# Replacements in a nanobody directed at a DUF1795 protein

The target was a DUF1795 domain-containing protein from an Anaerolineaceae bacterium.

Target sequence: MDMEYQLTTRWKIDLPDGFQHRKEGAHGVFWTSGLTMITTVFNYESDKERQVLLENLRDKALTEGYKTIEDADEDEFLQRFGYLQTDEIQLGHTRLVLHAFTLAPQSCLQTSFYADRPEDFDAGLRAWKSAAYLPVD

Starting nanobody, numbered sequentially along the chain: QVQLQESGGGLVQAGGSLRLSCAASGTDIKDITFGWYRQAPGKERELVAGIMEFGFGFYADSVKSRFTISRDNAKNTVYLQMNSLKPEDTAVYYCAASENPPFFFDYWGQGTQVTVSS

Modelled complex:
């Protein structure tokens, strides 16, 4: 059972029922047992900057050797890019980490998630792919 | 680990220009996103501009076309060129850095005051 969350006036995302959430400065923080998701939104001027951002994300992942996930809506209104962090974040704890991005023509939603188990990671992927952007009038 | 040092702040008349610099040091920093934030008295700190290691830059609506962020990777230095300054740009400006993921800023400078007189 998924719940829709309005992250900003323009961005929304679906999460399974039972997530807790709070705001930390400019970040949204969402968590349940085994899955934490941190959201950040930033804006840019045009579709040109979107493509530059996407190239920067690709170059970052390539330079660091991260595995990537990339797709787009059929009309390319939303483009998606994510990279898997391959190393442990904290000593003695292993988790599955995806730094994920949904790119609209003038705005990006960054949804980094930290999953304990494969099924938690799959839930993070579904949340990422559910992200939607409401255009300005 | 990463240390940030801002410079270039000061007093300037409206319509004038300033260039802020932020030098990063402390380690071998290769994959750093930088940002400039500002905080006016009684207001929350706000992101003004950011730049990734490969050149993507973004700006808050309030400063677009007037401010330009740039970086010199050989010097580990980020610049904020501020043109056509207005009194509402008066604030303490902070440099920030993020290693991974981008835009989760973990390192902060001490800030530099910019005051724009009318």
């Amino acid at each position: 059972m998924d719940m829709e969350y309005q992250l900003t006036t323009r961005w929304k995302i679906d999460l399974p029922d039972g997530f807790q959430h709070r705001k930390e400065g400019a970040h949204g923080v969402f968590w349940t047992s085994g899955l934490t998701m941190i959201t950040t939104v930033f804006n840019y001027e045009s579709d040109k900057e979107r493509q530059v951002l996407l190239e920067n994300l690709r170059d970052k992942a390539l330079t660091e050797g991260y595995k990537t996930i990339e797709d787009a809506d059929e009309d390319e209104f939303l483009q998606r890019f994510g990279y898997l962090q391959t190393d442990e974040i904290q000593l003695g704890h292993t988790r599955l980490v995806l730094h994920a991005f949904t790119l609209a023509p003038q705005s990006c939603l960054q949804t980094s998630f930290y999953a304990d188990r494969p099924e938690d990671f799959d839930a993070g992927l579904r949340a990422w792919k559910s992200a939607a952007y409401l255009p300005v009038d | 680990q990463v240390q940030l040092q801002e410079s270039g702040g000061g007093l300037v008349q409206a319509g004038g220009s300033l260039r802020l610099s932020c030098a990063a040091s402390g380690t071998d920093i290769k994959d750093i996103t930088f940002g400039w934030y500002r905080q006016a008295p009684g207001k929350e700190r706000e992101l003004v501009a950011g730049i990734m290691e490969f050149g993507f830059g973004f700006y808050a609506d309030s400063v677009k076309s007037r401010f330009t962020i740039s970086r010199d990777n050989a010097k580990n230095t980020v610049y904020l060129q501020m043109n056509s300054l207005k009194p509402e740009d008066t604030a303490v400006y902070y440099c920030a850095a993020s290693e991974n993921p981008p835009f989760f800023f973990d390192y902060w400078g001490q800030g530099t005051q910019v005051t724009v007189s009318s």

Nothing here was measured; every structure and every effect on binding was predicted.

## 1. F54D

The binder was altered by F54D in CDR2, and its predicted grip on the target loosened sharply relative to the starting design, the first reference. Phe54 had rested against the target's helical Asn56 and nearby Asp59, with a backbone hydrogen bond to Asn56. Asp54 still hydrogen-bonded to Asn56 but lost the packing, and the binder's Gly55 and Phe56 also lost contacts. A small acid was probably a poor substitute for a broad ring, especially near a target aspartate.

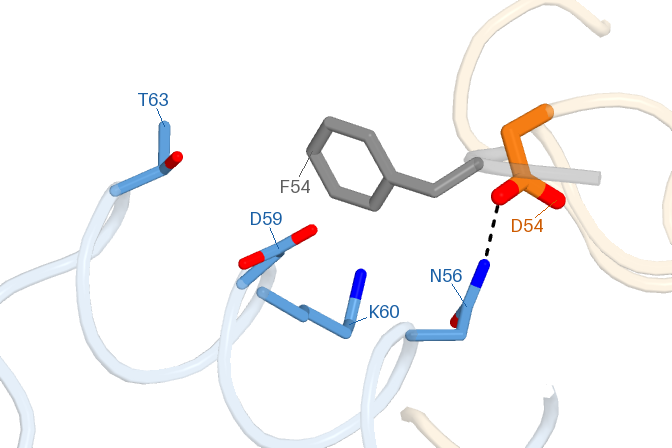
F54D near target Asn56, Asp59, Lys60 and Thr63, with the old side chain gray, the new one orange and target residues blue. These views use one predicted model apiece and draw its polar contacts as dashes; only those that persist from model to model count as bonds in the text.

## 2. M52A

The M52A mutant was predicted to bind less tightly than the reference. Met52, in CDR2, had leaned on the target's Asn56, whereas alanine made no lasting contact. The binder's Phe54 also left target Asp59, and its Phe56 left target Phe42, suggesting that bulk at position 52 supported the surrounding loop.

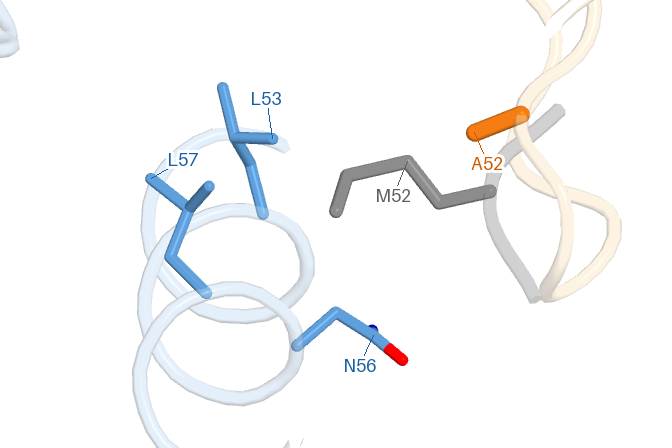
M52A beside target Leu53, Asn56 and Leu57.

## 3. F54Y

F54Y weakened the computed affinity. Tyr54 lay against the target's Thr63 instead of Asn56 and Asp59, and the binder's Gly55 and Phe56 lost their contacts with Asn56. Tyrosine adds only a hydroxyl, but like aspartate it made this position more polar, which apparently suited the loop's seat on the helix less well.

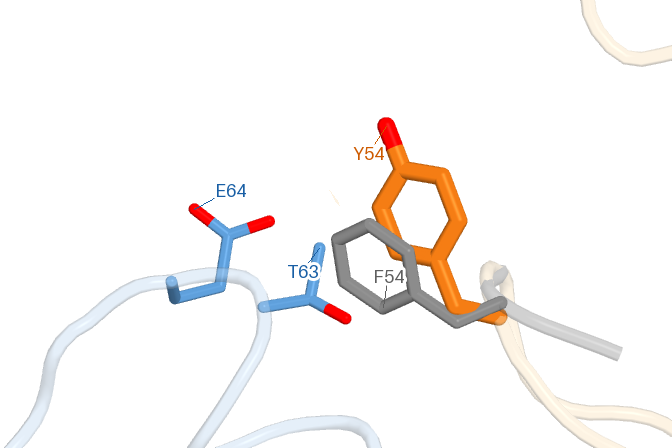
F54Y near target Thr63 and Glu64, with the old binder laid onto the new pose.

## 4. E53V/G57Y

Relative to the reference, E53V/G57Y made the nanobody a much poorer binder in the prediction. In CDR2, Glu53 had only grazed the target's Lys60, and Gly57 had no persistent contact. The mutant could not be placed reliably. Removing a charge or crowding a glycine position might have been responsible, but the two were not separated.

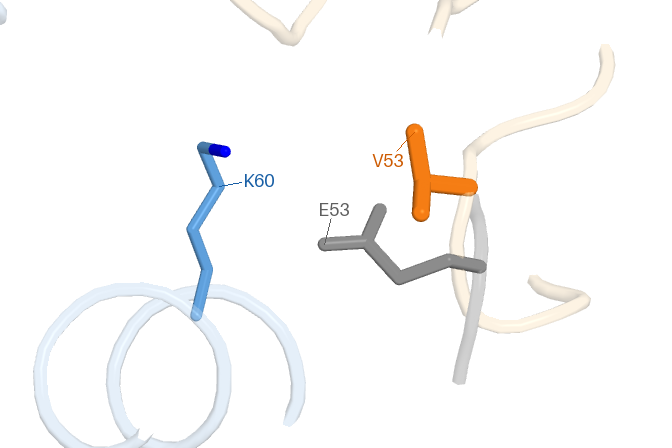
E53V with target Lys60.

## 5. N100L

The N100L mutant showed greatly reduced predicted binding. Asn100, in CDR3, had hydrogen-bonded to the target's Tyr66 and Tyr83. Leucine is similar in size but its side chain cannot form such bonds, which may explain why no dependable complex emerged.

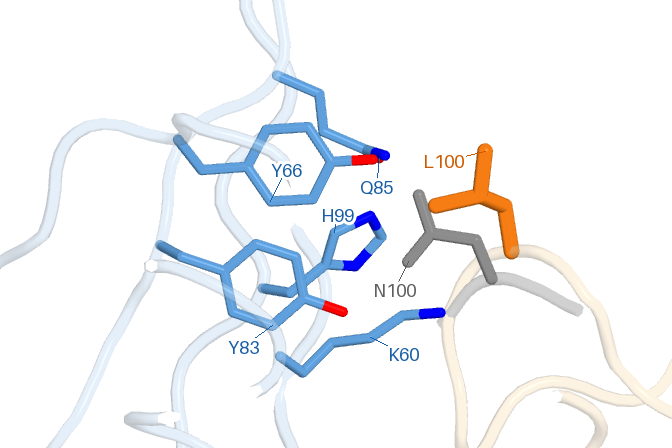
N100L among target Lys60, Tyr66, Tyr83, Gln85 and His99.

## 6. F104L

With F104L in CDR3, the binder's modelled grip tightened. Leu104 sat against His27 and Ile38 on the target's strands, just as Phe104 had. Both side chains are hydrophobic, and the unchanged contacts did not explain the gain. This mutant became the reference.

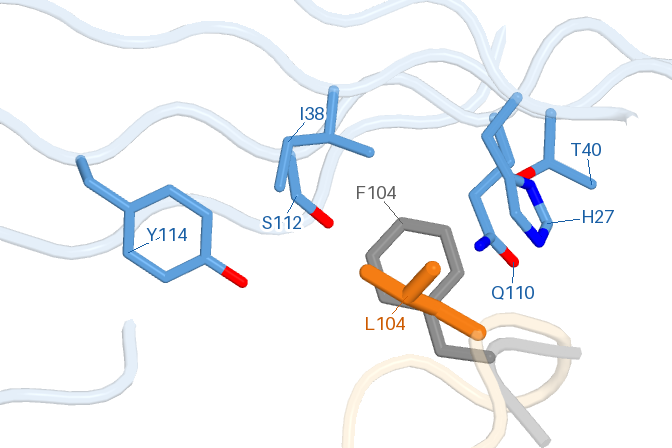
F104L near target His27, Ile38, Thr40 and Tyr114.

## 7. L104Y

The L104Y mutant was expected to bind more tightly than the reference. Tyr104 kept the contacts with target His27 and Ile38, and also reached Glu24, lying against it and forming a hydrogen bond. The backbone of the binder's Phe103 gained a hydrogen bond to target Thr40. A ring with a polar tip plausibly suited this patch, where a greasy surface met an acid. Tyr104 was carried forward.

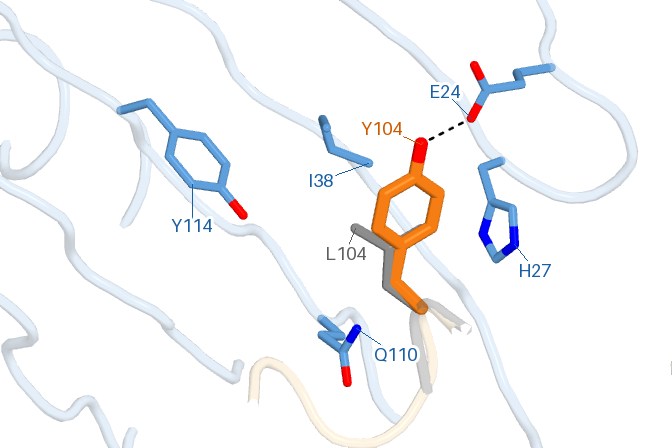
L104Y with target Glu24, His27 and Ile38.

## 8. D31K/P102L

D31K/P102L severely weakened the predicted affinity. In the reference, Asp31 of CDR1 formed a salt bridge and a backbone hydrogen bond with the target's Lys60, although it also lay near the like-charged Glu64. Pro102 of CDR3 nestled against target Lys60 and Phe101. The mutant had no trustworthy placement. Repulsion between lysines and a more flexible CDR3 were both possible causes.

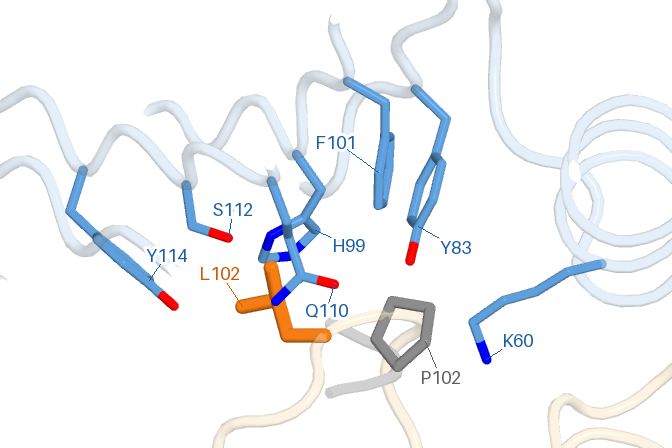
P102L near target Lys60, His99 and Phe101, with the mutant laid onto the earlier pose.

## 9. E53D

Compared with the reference, E53D gave a far poorer predicted binder. Glu53 had made no stable contact, while the shorter Asp53 formed a salt bridge with the target's Lys60. The binder shifted, its Asp31 let go of Lys60, and its framework Lys64 met target Tyr44. The new salt bridge thus replaced an existing one, and apparently brought too little to justify the rearrangement.

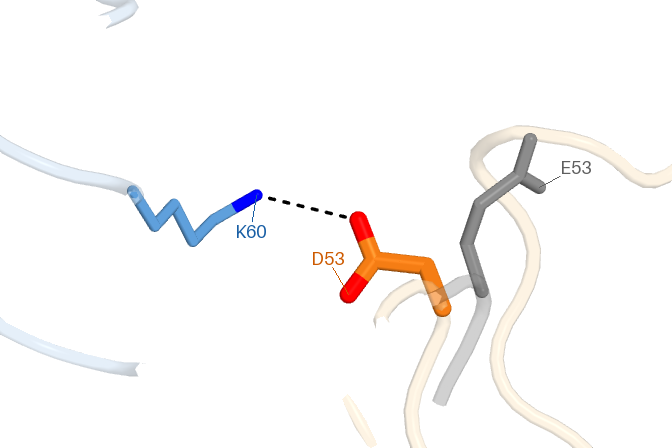
E53D and target Lys60, with the old binder laid onto the new pose.

## 10. E53D/P102L

The E53D/P102L mutant showed much lower computed binding. Asp53 again took the target's Lys60 from the binder's Asp31 as the pose moved. Leu102 only brushed target His99 and Gln110, giving up proline's contacts with Lys60 and Phe101. The binder's Phe54 gained packing on target Leu53, Leu57 and Lys60. Since E53D had already fared badly alone, the leucine's share was unclear.

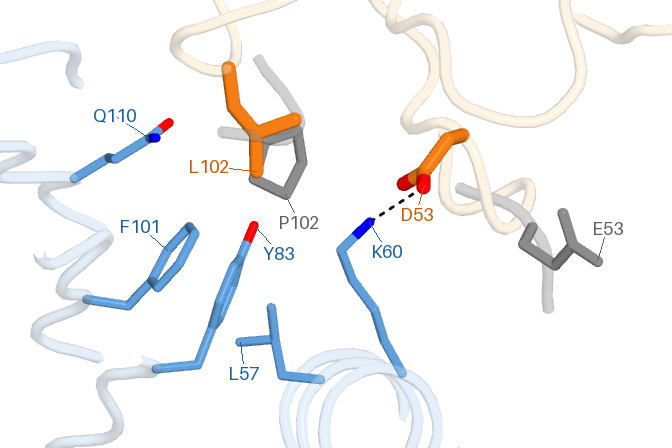
E53D/P102L near target Leu57, Lys60, Phe101 and Gln110.

## 11. P101V/P102L

Replacing both CDR3 prolines, through P101V/P102L, greatly loosened the predicted grip. Val101 kept Pro101's contact with the target's His99 but not with Gln110. Leu102 stayed against target Lys60 and Phe101 and added a backbone hydrogen bond to Gln110. Lys60 switched partners from the binder's Asp31 to its Glu53. Proline restricts the backbone, so the cost may have lain in a less well organized loop.

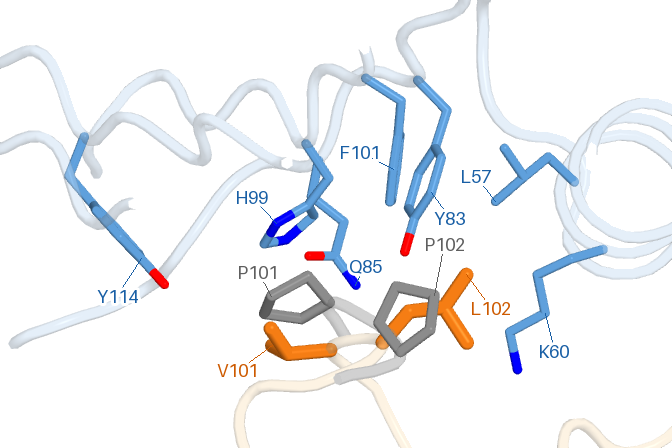
P101V/P102L near target Lys60, Tyr83, His99 and Phe101.

## 12. G55N/Y104N

The G55N/Y104N mutant was predicted to bind far less tightly than the reference. In CDR2, Asn55 lost the backbone hydrogen bond that glycine had made to the target's Asn56. Asn104 hydrogen-bonded to target Gln110 but abandoned Glu24, His27 and Ile38, probably being too small to cover them. The binder's Asp31 also released Lys60. Neither replacement was tested alone.

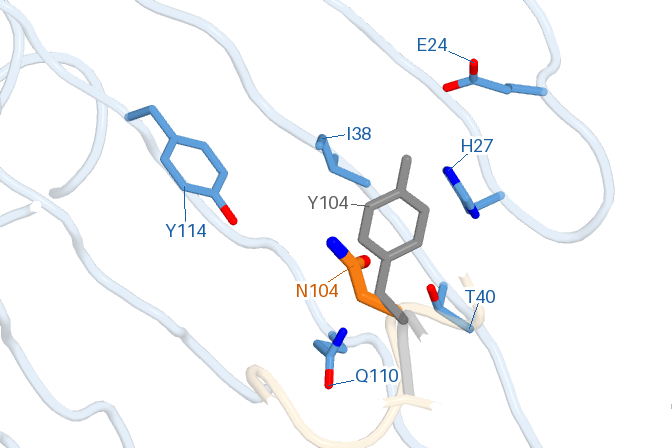
Y104N near target Glu24, His27, Ile38 and Gln110.

## 13. P101V

P101V alone cut the modelled affinity steeply. Valine again touched the target's His99 but lost Gln110, and target Lys60 again passed from the binder's Asp31 to Glu53. New backbone hydrogen bonds from the binder's Asn100 and Pro102 did not compensate. Losing Pro101 was therefore enough for a large predicted decline, perhaps because its ring shaped the loop.

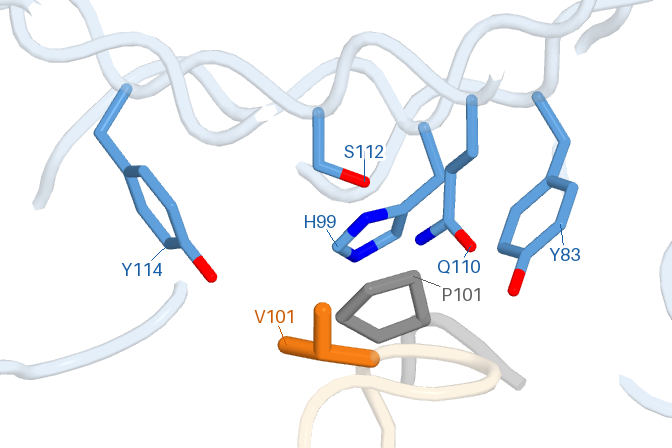
P101V near target Tyr83, His99, Gln110 and Ser112.

## 14. P101I/Y104R

Against the reference, P101I/Y104R made a much weaker predicted binder. The replacements removed the proline lying on target His99 and Gln110 and the tyrosine covering Glu24, His27 and Ile38. Arginine could in principle pair with Glu24, but no credible binding mode appeared. The result fitted a need for Pro101, though it could not be assigned to either change.

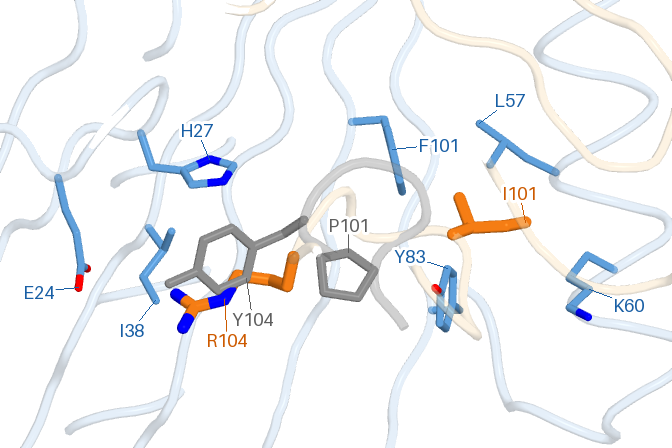
P101I/Y104R near target Glu24, His27, Ile38 and Tyr83.

## 15. N100G/F103M

The N100G/F103M mutant showed a large drop in predicted binding. Asn100 had hydrogen-bonded to the target's Tyr66 and Tyr83 and fitted against Tyr83, Gln85 and His99. Phe103 had rested on target Phe42, with backbone hydrogen bonds to Thr40 and Gln110. The mutant's position was too uncertain to interpret. Losing either the amide or the ring could have unsettled CDR3.

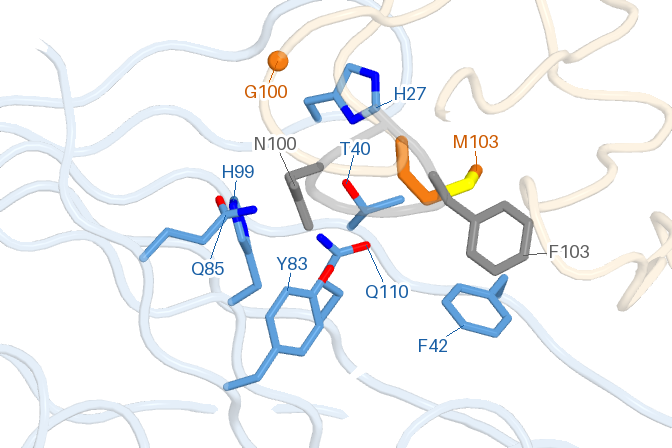
N100G/F103M near target Thr40, Phe42, Tyr83, Gln85 and His99.

## 16. M52F/E53D

The binder was altered by M52F/E53D, and its predicted grip tightened. Met52 had touched the target's Asn56 and Leu57, whereas Phe52 settled against Phe42, Leu53 and Phe101, a hydrophobic cluster spanning helix and strands. Asp53 formed a salt bridge with target Lys60, and the binder's Phe54 gained contacts with Leu53, Leu57 and Lys60.

The binder's Asp31 lost Lys60 here too, so that loss was not necessarily harmful. Because E53D alone had done badly, Phe52 made the difference in this pairing, probably by filling the cluster. Whether it needed Asp53 was not tested. This mutant became the reference.

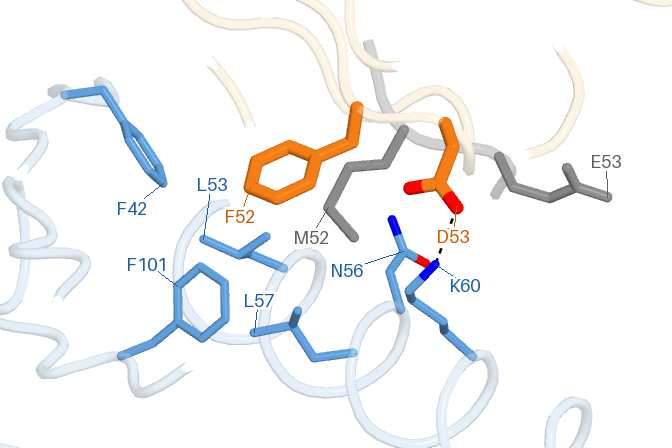
M52F/E53D with target Phe42, Leu53, Leu57, Lys60 and Phe101.

## 17. F56K

The F56K mutant was computed to bind far less tightly than the reference. Phe56, in CDR2, had lain against the target's Tyr44, Glu49, Val52 and Leu53. Lysine might have paired with Glu49, but the complex could no longer be modelled with confidence. This largely nonpolar site probably needed the ring, and Phe56 was retained.

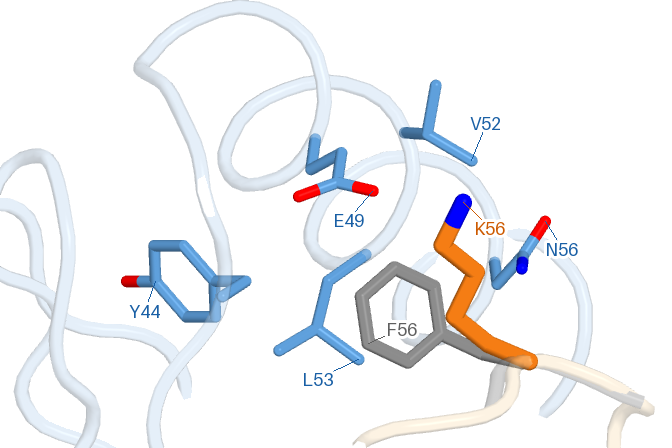
F56K near target Tyr44, Glu49, Val52 and Leu53, with the mutant laid onto the earlier pose.

## The best design and what the target favored

Mutant 16 was the best overall, carrying M52F/E53D/F104Y relative to the start. It was predicted to bind far better than the starting nanobody, with a confidently modelled interface.

Final sequence: QVQLQESGGGLVQAGGSLRLSCAASGTDIKDITFGWYRQAPGKERELVAGIFDFGFGFYADSVKSRFTISRDNAKNTVYLQMNSLKPEDTAVYYCAASENPPFYFDYWGQGTQVTVSS

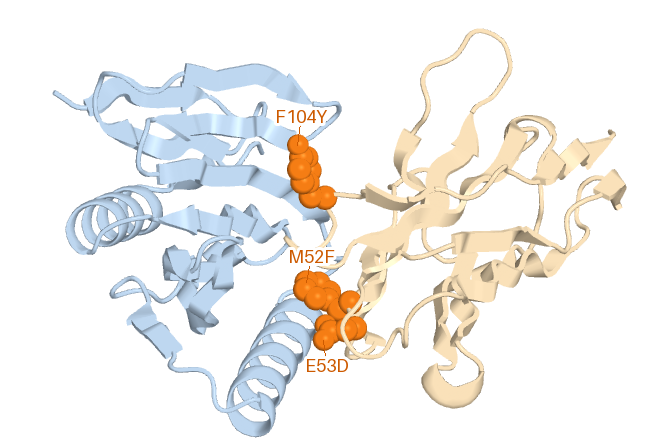
The final complex, with the target pale blue, the binder pale orange and the side chains that differ from the start as orange spheres.

The predictions favored an aromatic CDR2. The binder's Phe52 met target Phe42, Leu53 and Phe101, its Phe54 covered the helix from Leu53 to Lys60, and its Phe56 lay between Tyr44 and that helix. The binder's Phe58, never varied, also rested on Phe42. Asp53 supplied an acid for target Lys60, but was favored only alongside Phe52.

In CDR3, the predictions favored polar Asn100, finally hydrogen-bonded to target His99, and rigid Pro101, finally against Ile38 and Ser112. Tyr104 offered a ring for target His27, Val29 and Ile38 and a hydrogen bond for Glu24. Pro102 and Phe103 seemed worth keeping, though each was replaced only in combination.

The predictions argued against shrinking binder position 52, adding polarity at 54, placing a charge at 56, making 100 hydrophobic or giving up the proline at 101. A new salt bridge or hydrogen bond was not enough by itself, and helped most plausibly when it came with good nonpolar packing.